Scientist: The target is a TIGR00725 family protein: MQIAVIGRGDCSEEEYREAEAVGRLIAGNRGTVCCGGLGGVMEAACKGAKEAGGTTVGILPDTGDGNAYLDVVIRTGMGHARNVVLVNSADAVIAVGGGYGTLSEIAVALKTGKPVFGLRTWKIEGVTACATPEEAVTLAVRAGRRSRPSRSPRGPGGPA

The starting binder is a nanobody, numbered sequentially: EVQLLESGGGEVQPGGSLRLSCAASGFTISDSNTSWYRQAPGKQREWVSTIRANGRTAYAESVKGRFTISRDNAKNTLYLQMSSLRAEDTAVYYCAKPSLRLGYSYTHFTVDRYWGQGTLVTVKP

Colleague: All structures and binding effects here are computed rather than measured.

Scientist: Is the binder mutation Phe109Glu bad news for binding?

Colleague: Yes, predicted binding suffers badly. In CDR3, Phe109 rests against the target's Gln2, Ser89 and a hydrophobic patch of Cys34, Val57, Ile59 and Ile74. The mutant has no reliable pose, probably because a charged carboxylate is a poor substitute for a ring on that greasy surface.

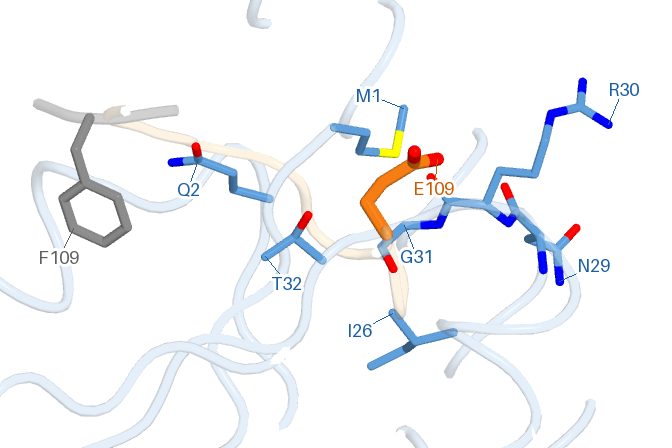
Phe109Glu overlaid on the starting pose, with the old side chain gray, the new one orange, and target residues including Gln2 and Thr32 blue. In every panel, a dashed line is a polar contact in that particular model; the text follows the consensus of the predictions, so the two can differ.

Scientist: Does Arg52Lys tighten or loosen the modelled complex?

Colleague: It tightens it greatly, making this mutant the current lead. In CDR2, arginine hydrogen-bonds to the target backbone at Asp65, Gly66 and Asn67, but lies near the target's positive Arg75. Lysine keeps the Asp65 and Asn67 bonds without that close like charge. The pose also shifts, adding a backbone hydrogen bond from binder Glu61 to target Glu51, so the gain may depend on this rearrangement more than on lysine itself.

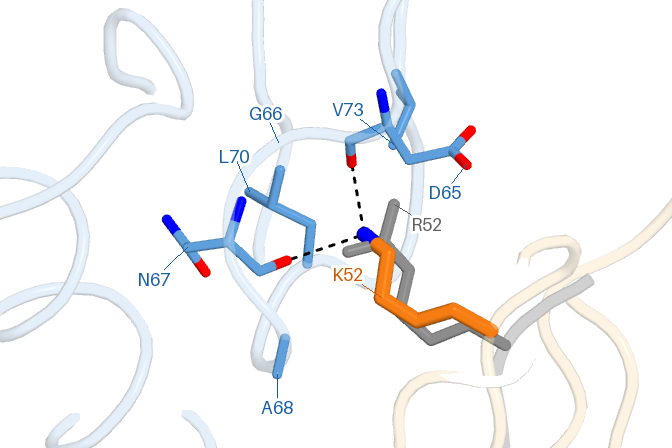
Arg52Lys beside target Asp65, Gly66, Asn67 and Ala68.

Scientist: True or false: Ala58Pro would boost affinity.

Colleague: False; predicted affinity goes down. This CDR2 alanine nestles against target Ala68 and Tyr69, while proline keeps only Tyr69. Binder Lys52 also loses its bond to target Asp65, and binder Glu61 its salt bridge to target Lys47. Proline's rigid ring may distort this stretch.

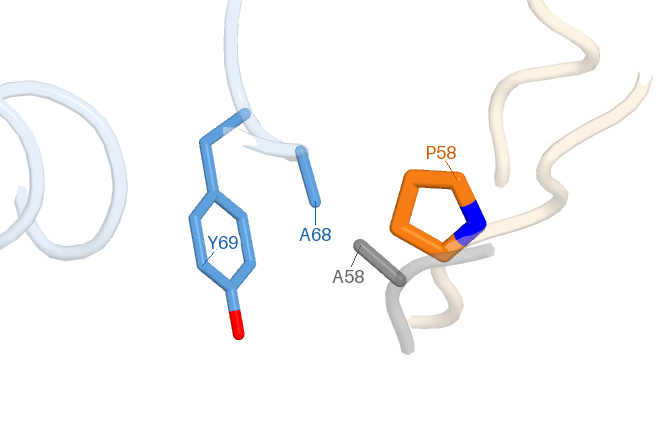
Ala58Pro beside target Ala68 and Tyr69.

Scientist: Is binding impaired by Ile29Leu?

Colleague: No, it's predicted to be preserved. Neither side chain at this CDR1 position makes lasting contact with the target. The current lead keeps isoleucine.

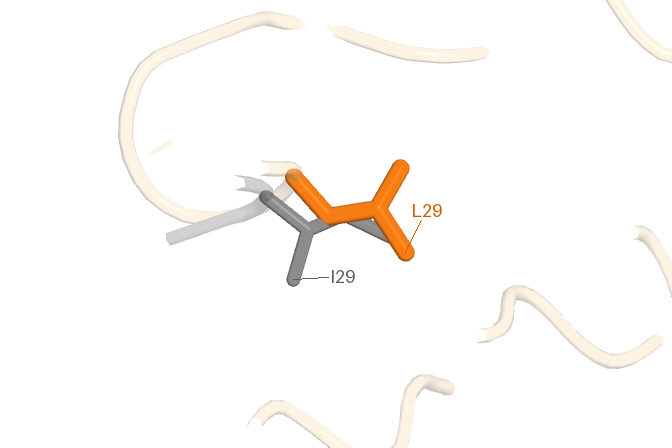
Ile29Leu, with no target residue near enough to draw.

Scientist: How does Arg56Gln look for binding?

Colleague: Promising: predicted binding improves, and the mutation joins the current lead. The CDR2 arginine only grazes target Gly66 and Asn67, and glutamine only Gly66. Binder Lys52, however, gains a hydrogen bond to that glycine's backbone. Removing a neighbouring positive charge may help CDR2 settle.

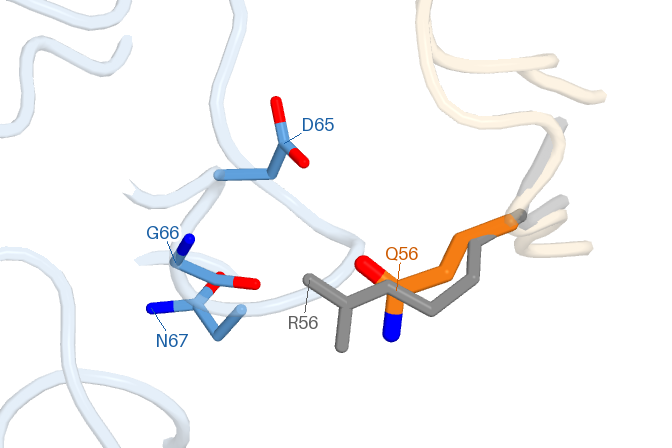
Arg56Gln beside target Asp65, Gly66 and Asn67.

Scientist: On this new lead, is Ala58Pro bad news?

Colleague: Yes, computed binding suffers severely. Proline again keeps target Tyr69 and loses Ala68. This time the pose shifts, and binder Lys52 gives up its bond to target Gly66 and its packing against Asp65 and Asn67. The disturbance seems to spread through CDR2.

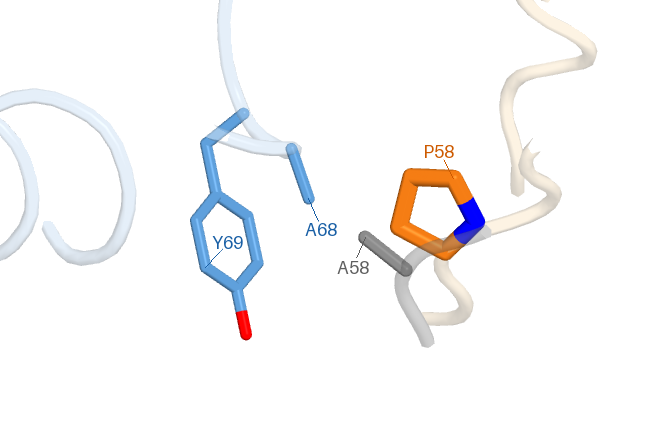
Ala58Pro with target Ala68 and Tyr69.

Scientist: In the model, does Leu100Trp tighten or loosen the complex?

Colleague: It loosens the modelled complex considerably. Both side chains at this CDR3 position lie against target Val72 and Ile74. Binder Phe109 trades target Cys34 for Ile74, so the bulkier ring may crowd the shared patch, but the contacts don't explain so large a loss.

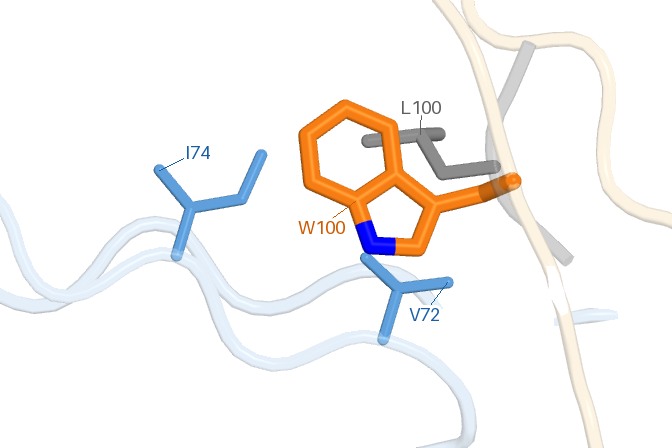
Leu100Trp beside target Val72 and Ile74.

Scientist: True or false: Thr57Ala would raise affinity.

Colleague: False; expected affinity falls sharply. The CDR2 threonine just brushes target Ala68, and alanine holds no contact. Farther off, binder His108 loses its packing with target Gln2 and its hydrogen bond to Asp91. Threonine's branched side chain might support the local backbone shape, since its direct contact hardly accounts for the drop.

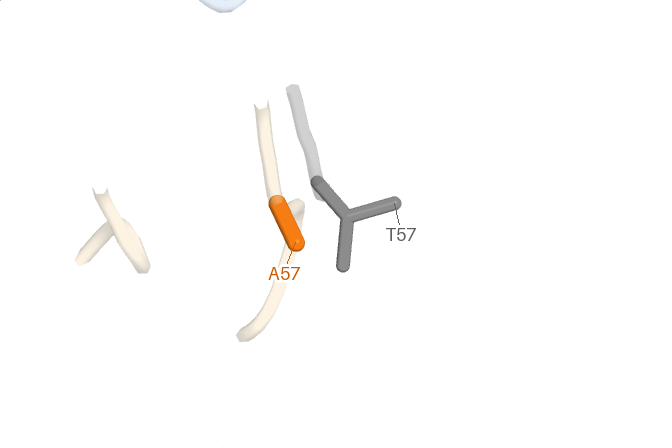
Thr57Ala, with no target residue within drawing range.

Scientist: Is binding impaired by Phe109Ile?

Colleague: Yes, heavily, in the prediction. In the current lead, Phe109 touches target Gln2, Cys34 and Val57, and its backbone hydrogen-bonds to Gln2. The isoleucine mutant can't be placed with confidence. Taken with glutamate, this suggests that being hydrophobic isn't enough, and that the ring's reach or flat shape matters.

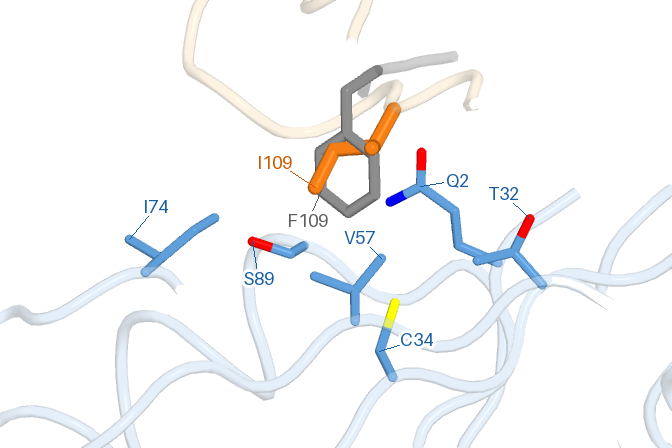
Phe109Ile among target Gln2, Cys34, Val57 and Ile74.

Scientist: How does Ala58Trp look?

Colleague: Poor; predicted binding deteriorates greatly. Alanine fits against target Ala68 and Tyr69, whereas tryptophan yields no dependable pose. Considering proline too, the site seems to need a small residue with an ordinary backbone.

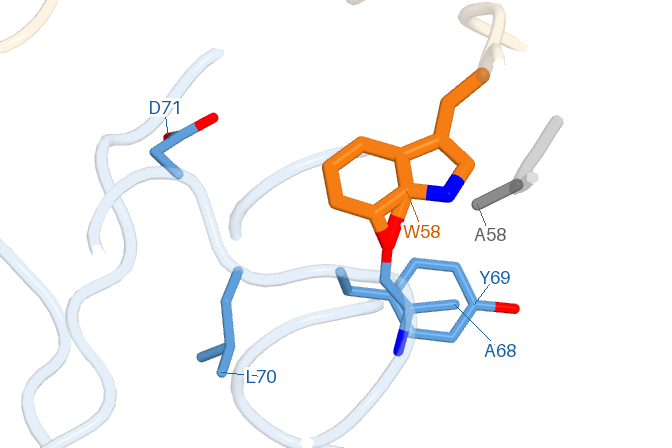
Ala58Trp beside target Ala68, Tyr69, Leu70 and Asp71.

Scientist: Does Tyr104His spell trouble for binding?

Colleague: Yes, modelled binding suffers a great deal. The CDR3 tyrosine makes glancing contact with target Pro156, which the smaller histidine doesn't maintain. Binder His108 also comes away from target Gln2. These small changes leave the size of the loss unexplained.

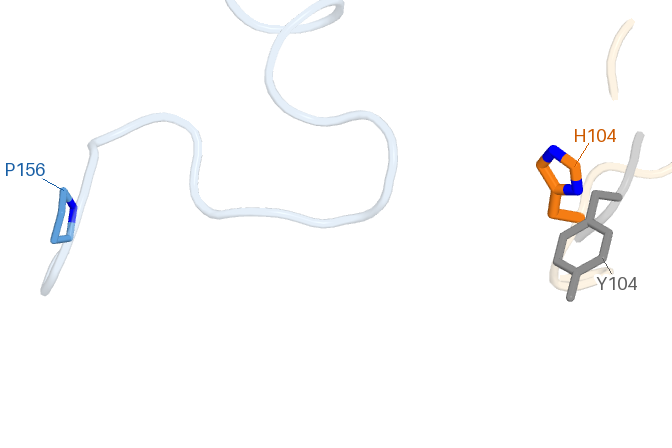
Tyr104His near target Pro156.

Scientist: Does Lys52Leu tighten or loosen the complex?

Colleague: Neither; the modelled complex is about as tight as before, and lysine stays. Leucine keeps the contact with target Ala68 but cannot hydrogen-bond to the backbone of Asp65, Gly66 and Asn67. Those bonds apparently add little net strength, perhaps because they only replace bonds to water.

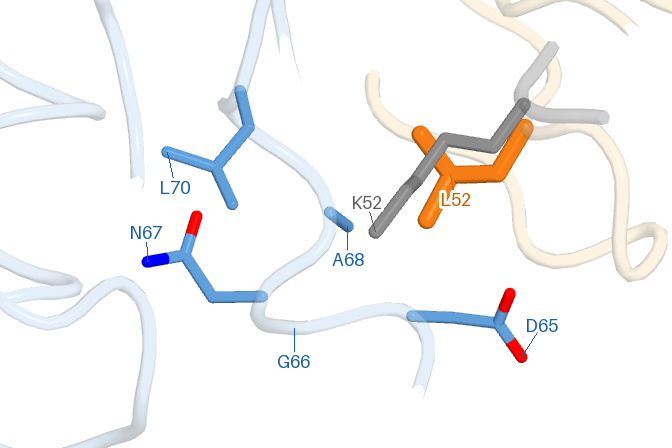
Lys52Leu beside target Asp65, Gly66, Asn67 and Ala68.

Scientist: True or false: Arg113Trp would boost affinity.

Colleague: True, predicted affinity goes up a lot, and this mutant becomes the current lead. The CDR3 arginine hydrogen-bonds to target Thr55 and forms a salt bridge with Asp71, but sits near the target's positive Lys50. Tryptophan keeps a bond to Thr55 and lays its ring against target Asp71 and Pro156. Broader packing and less repulsion plausibly outweigh losing the salt bridge, along with hydrogen bonds from binder His108 and Phe109.

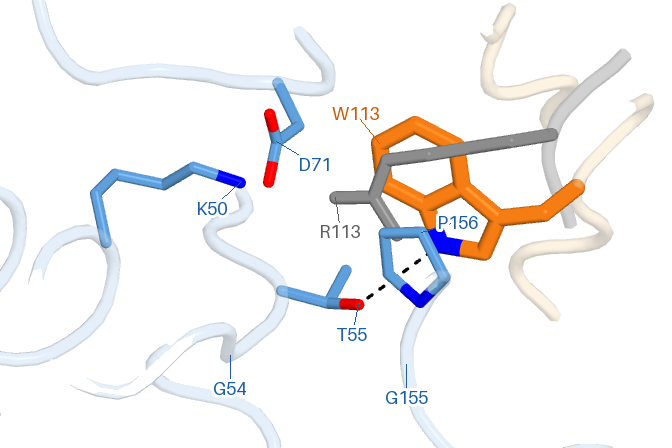
Arg113Trp among target Lys50, Thr55, Asp71 and Pro156.

Scientist: Is binding impaired by Asn33Trp?

Colleague: Yes, it's predicted to be impaired. This CDR1 asparagine hydrogen-bonds to the target backbone at Leu70 and Asp71. Tryptophan touches both, plus Asp65, Val72 and Val73, but makes neither bond. Here a precise polar fit seems worth more than extra contact area.

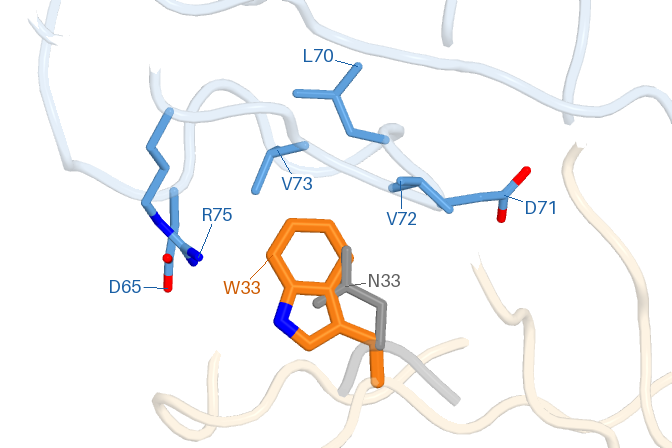
Asn33Trp beside target Asp65, Leu70, Asp71, Val72 and Val73.

Scientist: How does Trp113Ala look for binding?

Colleague: Poor; computed binding deteriorates drastically, and no convincing pose emerges. A methyl group can't reproduce tryptophan's bond to target Thr55 or its coverage of Asp71 and Pro156. Since alanine is also uncharged, tryptophan's advantage over arginine probably goes beyond removing a charge.

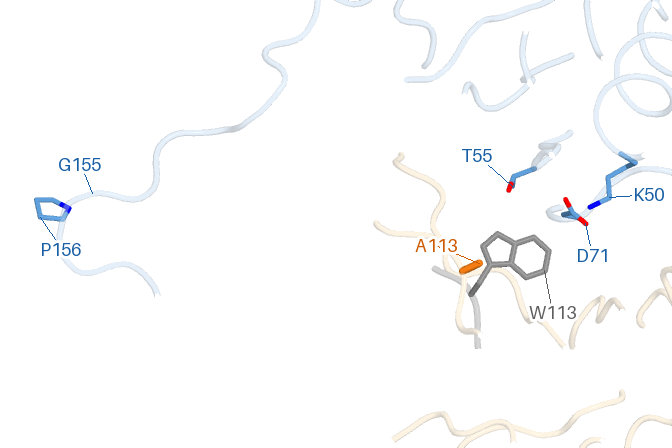
Trp113Ala among target Lys50, Thr55, Asp71 and Pro156.

Scientist: Is Lys52Arg bad news for binding?

Colleague: No, it's neutral news in the prediction, so the current lead keeps lysine. Both residues bond to the target backbone at Asp65, Gly66 and Asn67 and touch Ala68, with arginine adding packing against Asp65. Lysine's earlier advantage appears to depend on the surrounding sequence and pose.

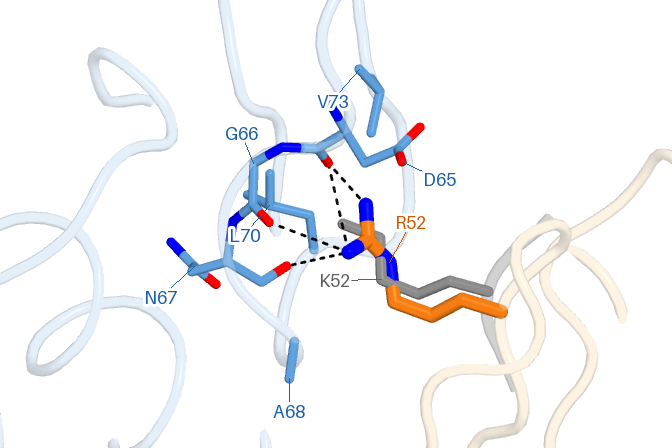
Lys52Arg beside target Asp65, Gly66, Asn67 and Ala68.

Scientist: Which design comes out best overall?

Colleague: The one carrying Arg52Lys, Arg56Gln and Arg113Trp. It has a confidently modelled interface and is predicted to bind far better than the start: EVQLLESGGGEVQPGGSLRLSCAASGFTISDSNTSWYRQAPGKQREWVSTIKANGQTAYAESVKGRFTISRDNAKNTLYLQMSSLRAEDTAVYYCAKPSLRLGYSYTHFTVDWYWGQGTLVTVKP

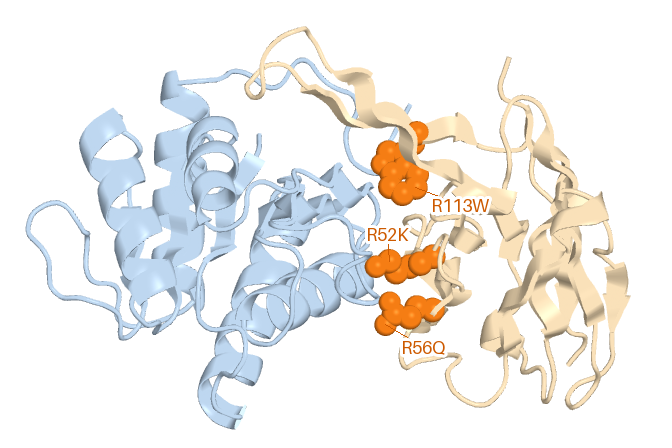
The whole final complex, with the target pale blue, the binder pale orange, and side chains that differ from the start as orange spheres.

Scientist: So what does this target want from a binder?

Colleague: The predictions favor a CDR3 with well-fitted hydrophobic side chains. That means tryptophan at 113, bonding to target Thr55 while covering Asp71 and Pro156, phenylalanine at 109 by target Gln2, and leucine at 100 against target Val72 and Ile74.

Along the target loop from Asp65 to Asp71, they favor a compact hydrogen-bonding asparagine at binder position 33, a small alanine at 58, and neutral glutamine over arginine at 56. Position 52 is more tolerant in the later leads, where leucine or arginine does about as well as lysine.

They argue against tryptophan at 33, 58 or 100, proline at 58, and giving up the aromatic rings at 109 or 113. They also favor keeping binder Thr57 and Tyr104, whose replacements are costly even though both residues make so little contact with the target.